Designing a minibinder against NAD kinase

This site on NAD kinase posed a problem of mixed chemistry. Aromatic and aliphatic side chains lay among charged groups and exposed backbone, so a binder had to cover oily surface without stranding the polar atoms beside it. The starting point was a helical minibinder of 78 residues. Every effect on binding described here, like every structure, was predicted by computation rather than measured.

Target sequence: MNNHFKCIGIVGHPRHPTALTTHEMLYRWLCTKGYEVIVEQQIAHELQLKNVKTGTLAEIGQLADLAVVVGGDGNMLGAARTLARYDIKVIGINRGNLGFLTDLDPDNAQQQLADVLEGHYISEKRFLLEAQVCQQDCQKRISTAINEVVLHPGKVAHMIEFEVYIDEIFAFSQRSDGLIISTPTGSTAYSLSAGGPILTPSLDAITLVPMFPHTLSARPLVINSSSTIRLRFSHRRNDLEISCDSQIALPIQEGEDVLIRRCDYHLNLIHPKDYSYFNTLSTKLGWSKKLF

Starting binder sequence: DEDLKELKEIYKSSEDPEERELAKILIELFKSGDLDLRLIERAQRLIERFKRNGEEEIARLYYYFLLRWVRRVESNDQ

Structure prediction before any mutation:
């Protein structure tokens, strides 16, 4: 079997001392195994790691074959939004709680990662959304999301009115507190909390989930991920925003609309060989185990 | 923090058994430190019942407790 990994990135913001131990342990161990290892410079600085090679997240994306993200699903979202546009695989080590994106156990991470580095892994691609704020088809602001793009008021929550176009064809108008446009990956996050369905990650689908709709007939809508979504607004508004993965907000100014589509690149997510999405899902939902 | 404190006050003081149950679910969710999908779905069912019963302000309050929690988890809650 060919060794596909030569350079390993270590990323993810620690919140607890155990994350500190994990970063340094992985660095030293991987160097002992003969890998070139780069630690995200912000992390190395915050943890005061000495005698380690560092780089920005973008540099790791360009140079490394694999990024090991230490932390929960939120850490994965933060790192993966940048890493996904590079030809790099990403794997997550959780903080003791199983995540949808972070399924290596910190107590066994070295052994599990050793198996992965020998080629014993499952690979999948997760698409992202691209969200643009435009005026007269001129791009003004742009960002991406792994989980969701959310249209919402920027200040105080209130009812807003907007029109939704799918592939430039008017689909419907809505009055609600906002709209969640979610990937299958995001279907277990913001979308779920707003009443959206769970979609398995391999589906080529996007959900549109109204936030606290005023009309009793408003329901989540699922469309093909190849479609383009345009959001239009009828009146002067200076307090609307779109949020991407709850990490970046783009203001929407008067005369601007929003265009959302599947991003041209994917997150290359990998898992240990014993990974099962449905096992993760049932564990996090508290569903019963096999009866037979 | 302030959301958890408010939820605890509601749990102690509310005369509505369903409101107390919803507050309890959200307290458990906040303490879990995670997106516990079981608790999220239970909270949603109660929120929807308040909404169907015409108690939209109560439903909206708890809806936003839930959404702020998800936002905190996604933002890598500092």
């Amino acid at each position: 079997m060919n060794n596909h990994f030569k350079c390993i990135g270590i990323v993810g913001h620690p919140r607890h001392p155990t994350a500190l131990t994990t970063h340094e342990m992985l660095y030293r161990w991987l160097c002992t195994k003969g890998y070139e290892v780069i630690v995200e410079q912000q992390i190395a600085h915050e943890l005061q790691l000495k005698n380690v090679k560092t780089g920005t997240l973008a540099e790791i994306g360009q140079l490394a074959d694999l990024a090991v993200v230490v932390g929960g699903d939120g850490n994965m979202l933060g790192a993966a939004r940048t890493l996904a546009r590079y030809d790099i695989k990403v794997i997550g080590i959780n903080r003791g709680n199983l995540g949808f994106l972070t399924d290596l156990d910190p107590d066994n991470a070295q052994q599990q990662l050793a198996d992965v580095l020998e080629g014993h892994y499952i690979s999948e691609k997760r698409f992202l959304l691209e969200a643009q704020v435009c005026q007269q088809d001129c791009q003004k602001r742009i960002s991406t999301a792994i989980n969701e793009v959310v249209l919402h008021p920027g200040k105080v929550a209130h009812m807003i009115e907007f029109e939704v176009y799918i592939d430039e064809i008017f689909a419907f108008s809505q009055r609600s507190d906002g709209l969640i446009i979610s990937t299958p990956t995001g279907s277990t996050a913001y979308s779920l909390s707003a009443g959206g369905p769970i979609l398995t990650p391999s589906l080529d689908a996007i959900t549109l989930v109204p936030m606290f709709p005023h009309t009793l007939s408003a329901r989540p809508l699922v469309i093909n991920s190849s479609s383009t979504i345009r959001l239009r607004f009828s009146h002067r508004r200076n307090d609307l925003e779109i949020s991407c993965d709850s990490q970046i907000a783009l203001p929407i100014q008067e005369g601007e609309d929003v265009l959302i589509r599947r991003c041209d690149y994917h997150l290359n997510l990998i898992h240990p060989k014993d990974y099962s999405y449905f096992n993760t899902l049932s564990t996090k939902l508290g569903w019963s185990k096999k009866l037979f | 923090d302030e959301d958890l404190k408010e939820l605890k006050e509601i749990y102690k003081s509310s005369e509505d058994p369903e409101e107390r149950e919803l507050a309890k679910i959200l307290i458990e969710l906040f303490k879990s430190g995670d997106l516990d999908l079981r608790l999220i779905e239970r909270a949603q069912r109660l929120i929807e019942r308040f909404k169907r019963n015409g108690e939209e302000e109560i439903a909206r309050l708890y809806y936003y407790f839930l959404l702020r929690w998800v936002r905190r988890v996604e933002s890598n809650d500092q």

The binder engaged mainly through its third and fourth helices. Its Leu37 sat among target Phe100, Thr188, Leu192, Lys284 and Leu285, and its Tyr63 lay against target Ala194, Met211 and Phe212. Binder Arg60 and Tyr64 shared target Asp177 as a polar partner. Each trial was made on the best design so far and compared with it.

Trial 1, Q44N in helix 3, scored about level with the starting design and was not kept. Binder Gln44 had hydrogen bonded to the backbone of target Leu192 and Ser193. Asparagine, one methylene shorter, kept the first bond and still rested on Ser193, which suggested that the second bond contributed little.

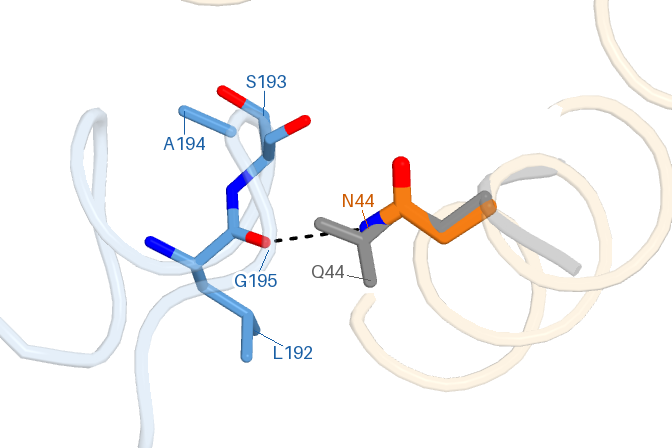
Q44N beside target Leu192, Ser193, Ala194 and Gly195, with the old side chain in gray, the new one in orange and target residues in blue. Each close-up shows one of several predicted models, with close polar atoms joined by dashes; the text follows the consensus of the predictions, so the two can differ.

In trial 2, K51A scored below the starting design. Binder Lys51, in helix 3, had lain against target Phe212 and donated a hydrogen bond to the backbone of Pro213. Alanine did neither and touched target Leu216 instead. The position probably needed a long side chain with a donor at its tip, although a few loop contacts also shifted.

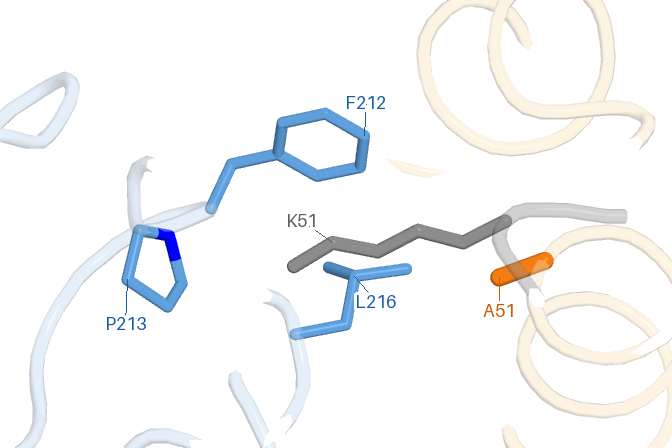
K51A with target Phe212, Pro213 and Leu216.

Trial 3 combined E56Q+Y63G+E74D, all in helix 4, and scored far below the starting design. The binder could not be placed reliably, leaving only the old contacts to interpret. Its Glu56 had merely grazed target Phe212, but its Tyr63 had covered a hydrophobic patch, and its Glu74 had hydrogen bonded to target Asn147 and Ser246. Glycine removed the ring and may have loosened the helix, while aspartate shortened the acid's reach. Either could have contributed.

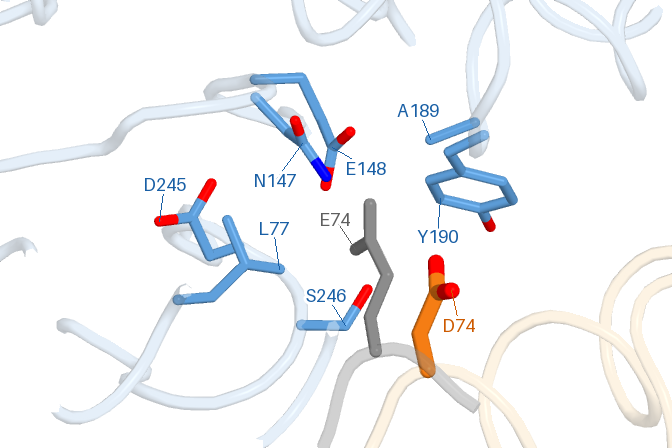
E74D among target residues including Leu77, Asn147, Glu148 and Ser246.

L67F, in trial 4, scored above the starting design and became the best design so far. Binder Leu67, in helix 4, had touched target Tyr190 and Ser193, whereas phenylalanine touched only Tyr190. Binder Gln44 also lost its hydrogen bonds to the target backbone. An aromatic ring may have suited the target's tyrosine better, but the contacts alone did not explain the gain.

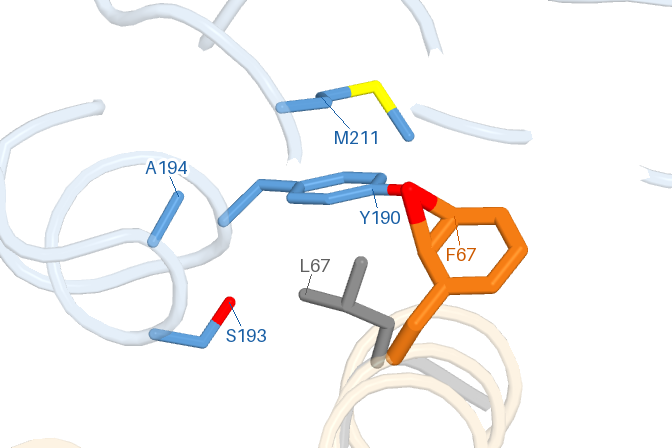
L67F near target Tyr190, Ser193, Ala194 and Met211.

Trial 5 added K51R+Y63F, which scored above the L67F design, and both mutations were carried forward. Binder Arg51 kept the lysine's contacts with target Phe212 and Pro213 and also reached Leu216. Binder Phe63 covered target Ala194, Met211 and Phe212 as tyrosine had. The tyrosine's original hydrogen bond to the Phe212 backbone was already absent, so shedding a hydroxyl may have made the ring easier to bury. Binder Phe67 also gained a hydrogen bond involving backbone with target Tyr190. Neither mutation was tested alone.

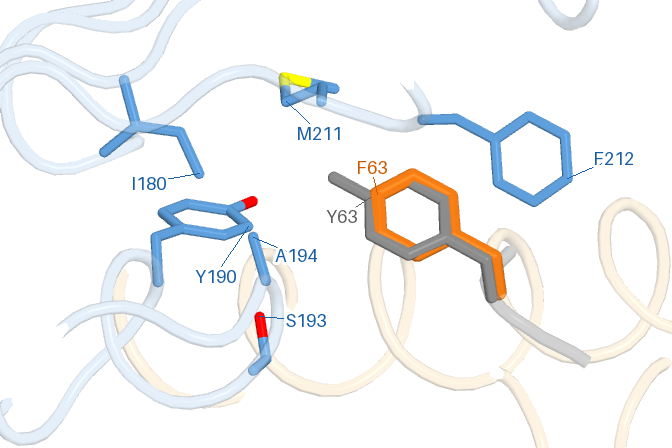
Y63F against target residues including Ala194, Met211 and Phe212.

With K5R+L35I+V70I, trial 6 scored far below the best design so far. Binder position 5, in helix 1, had no lasting contact with the target in either form. Binder Leu35, in a loop, and Val70, in helix 4, had both touched target Ala189, and neither isoleucine did. Ile35 instead made a backbone hydrogen bond with target Lys284, while Ile70 retained target Tyr190. Binder Leu37 also came away from target Leu192. This looser packing plausibly caused the drop, though no single mutation could be blamed.

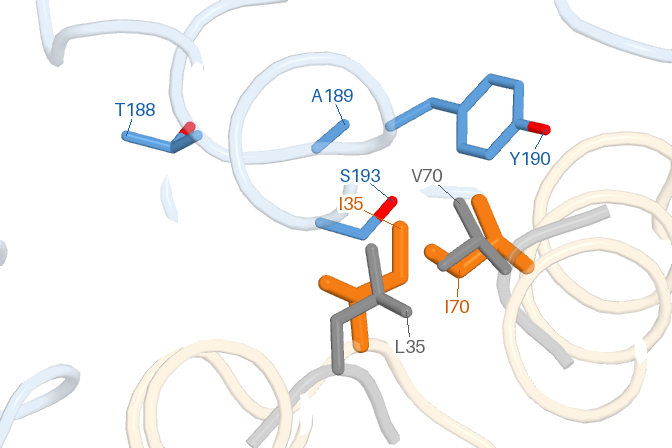
V70I and L35I around target Thr188, Ala189, Tyr190 and Ser193.

Trial 7, Y64D+R71Y+E74D, scored far below the best design so far and gave no dependable model of the complex. Binder Tyr64 had rested on target Ala157 and hydrogen bonded to Asp177, so an aspartate there would probably have set one acid against another. The other mutations put a ring at binder position 71, near target Tyr190, and again shortened binder Glu74. Their separate effects were unknown.

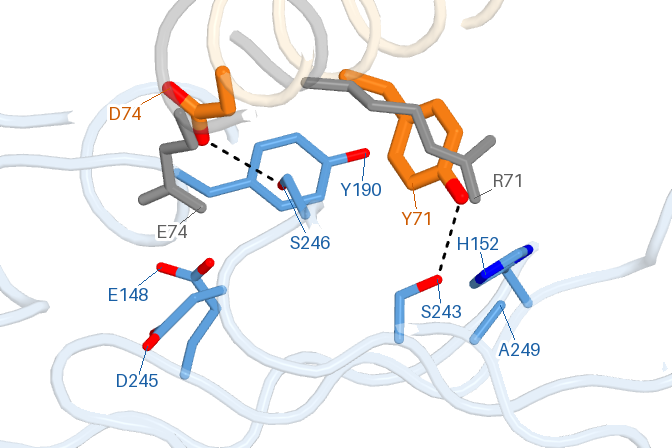
E74D and R71Y with target residues including Glu148, His152, Tyr190 and Ser246.

The mutations of trial 8, R38P+A59D+N76D, scored far below the best design so far, and the binder's placement was uncertain. Binder Arg38 had leaned on target Leu285, binder Ala59 had sat against target Phe212, and the binder's loop residue Asn76 had hydrogen bonded to target Asn75. Proline may have disturbed the beginning of helix 3, and a carboxylate pressed against a phenyl ring would likely have been costly to strip of water.

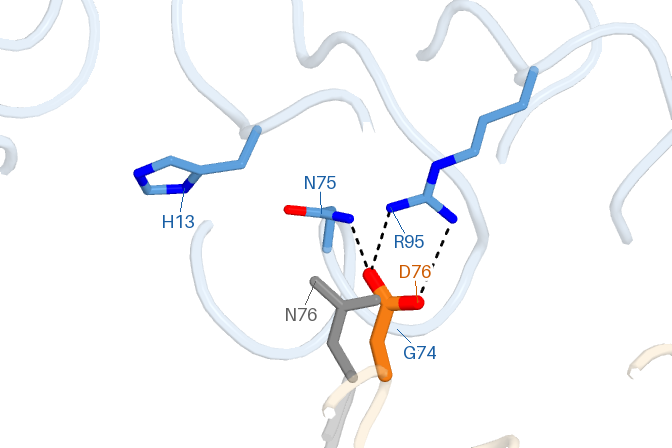
N76D near target His13, Gly74, Asn75 and Arg95.

Trial 9 repeated Q44N, which this time scored below the best design so far. Binder Gln44 now lay against target Gly195, and asparagine exchanged that contact for the same ones with target Leu192 and Ser193 that it had made in trial 1. The longer side chain apparently mattered more once the surrounding interface had changed, and an added hydrogen bond did not compensate.

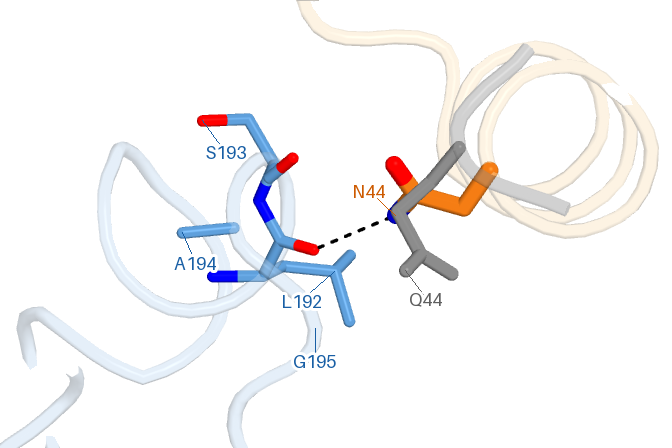
Q44N alongside target Leu192, Ser193, Ala194 and Gly195.

In trial 10, A59V+R60Q+F63Y scored far below the best design so far, with no trustworthy bound arrangement. All three binder positions had touched target Phe212. Glutamine could not replace the salt bridge from binder Arg60 to target Asp177, and valine added branched bulk where alanine had fitted. Tyrosine at 63 had been tolerated in earlier designs, making the other two mutations the likelier causes.

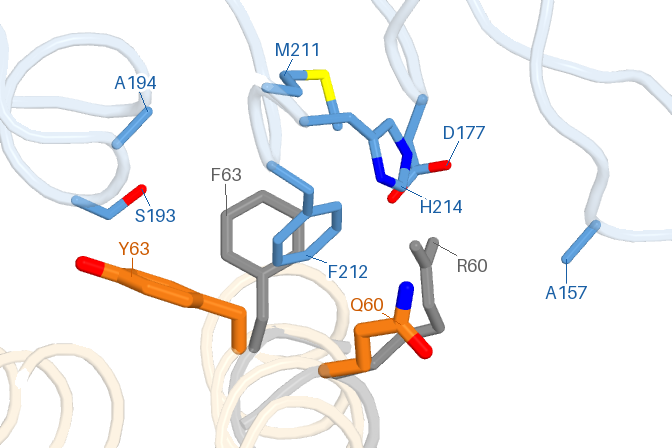
F63Y and R60Q with target residues including Asp177, Met211 and Phe212.

Trial 11 introduced R71W+V73L and scored below the best design so far. Binder Trp71 touched target Ser246 but lacked the backbone hydrogen bond that Arg71 had made with target Tyr190. Binder Phe67 and Glu74 each lost an interaction with that tyrosine too, and binder Leu35 left target Ala189. Because binder position 73 remained at the fringe, the bulky indole seemed the more probable source of the disturbance.

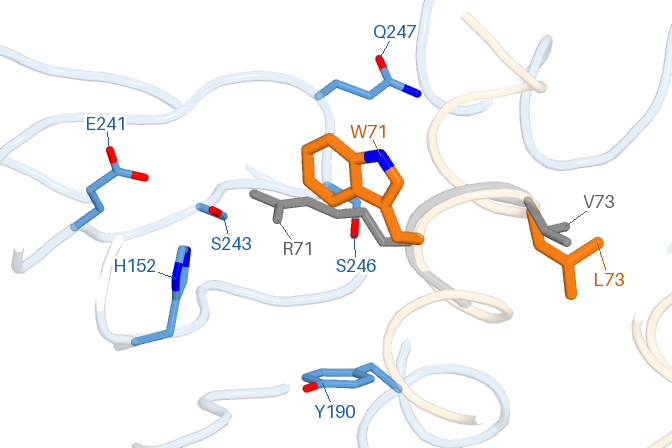
R71W and V73L near target residues including His152, Tyr190 and Ser246.

V73I alone, in trial 12, scored about the same as the best design so far and was not adopted. Both side chains only brushed target Gly74, so the extra carbon presumably had little to act on.

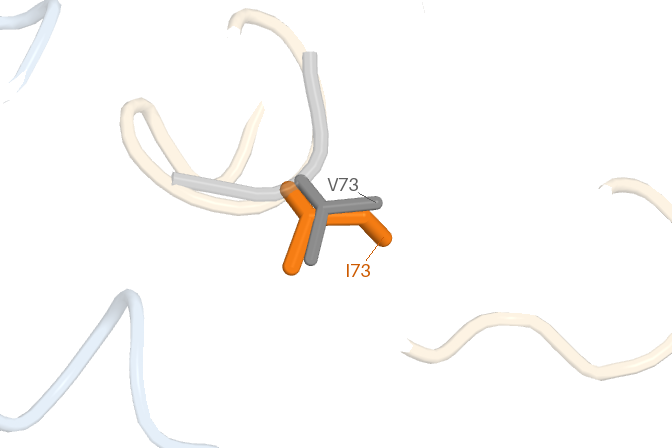
V73I on the binder, with no target residue near enough to be drawn.

Trial 13, V70I+R71K+N76G, scored above the best design so far and replaced it. Binder Ile70 touched both target Ala189 and Tyr190, as valine had, showing that isoleucine could fit here in a design that retained Leu35. Binder Lys71 preserved the backbone hydrogen bond with Tyr190. Binder Gly76 gave up the bond to target Asn75, and elsewhere binder Gln44 regained target Ser193 while binder Ser75 left target Ser246. Fuller packing at position 70 or a freer tail might have helped, but the contacts did not settle which mutation mattered.

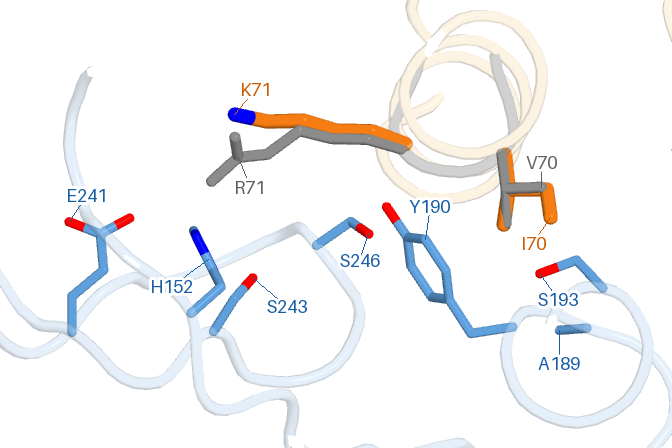
V70I and R71K beside target residues including Ala189, Tyr190 and Glu241.

In trial 14, Y64W+E74R scored far below the best design so far. Binder Trp64 kept a hydrogen bond to target Asp177 and added contacts with Pro153 and Met211. Binder Arg74 formed a salt bridge with target Glu148, removing an apparent repulsion, but lost the glutamate's hydrogen bonds to target Asn147 and Ser246 and its contacts with Leu77 and Tyr190. Farther away, the salt bridge between binder Asp34 and target Lys284 disappeared. The lost interactions seemed to outweigh the new ones, though the two mutations were not separated.

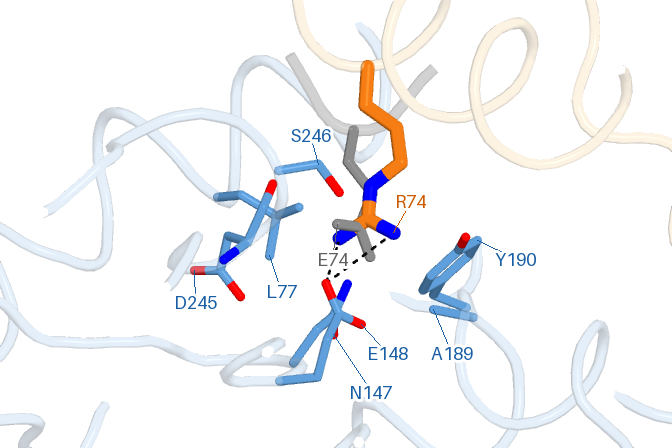
E74R among target residues including Asn147, Glu148, Asp245 and Ser246.

The best design overall came from trial 13. It carried K51R+Y63F+L67F+V70I+R71K+N76G, scored far above the starting design and had a confidently predicted interface.

Final binder sequence: DEDLKELKEIYKSSEDPEERELAKILIELFKSGDLDLRLIERAQRLIERFRRNGEEEIARLYFYFLFRWIKRVESGDQ

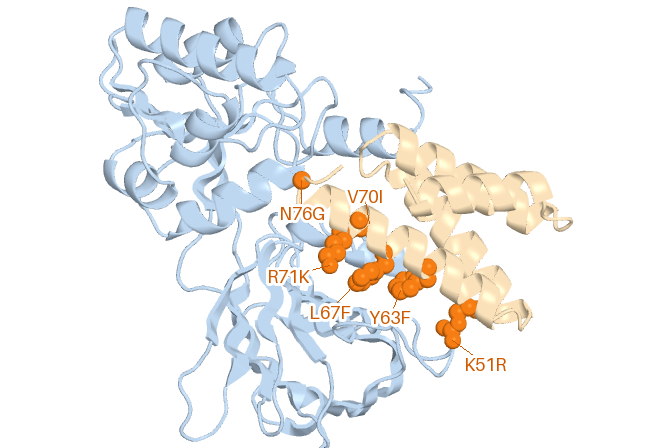
The final complex, with the target in pale blue, the binder in pale orange and side chains that differ from the start as orange spheres.

Taken together, the predictions favored a hydrophobic binder face bordered by long polar side chains. The face comprised Phe63 against target Ala194, Met211 and Phe212, Phe67 against target Val150, Tyr190 and Met211, and an aliphatic residue at 70 against target Ala189 and Tyr190. Binder Leu37, never mutated, filled the neighboring pocket, with Leu35 close by. Around this face, the favored designs had a long basic residue at 51 reaching the backbone of target Pro213, Arg60 and Tyr64 paired with target Asp177, glutamine at 44, and Glu74 bonded to target Asn147 and Ser246 despite the nearby acid. Binder position 73 accepted valine or isoleucine, and position 76 could do without its hydrogen bond.

The predictions disfavored trimming binder position 51 to alanine and, in the later background, shortening Gln44. On the weaker evidence of combined mutations, they also argued against removing the ring at 63 or the charge at 60, replacing Glu74 or Leu35, placing acids at 59 or 64, adding bulk at 59 or 71, and putting proline at 38.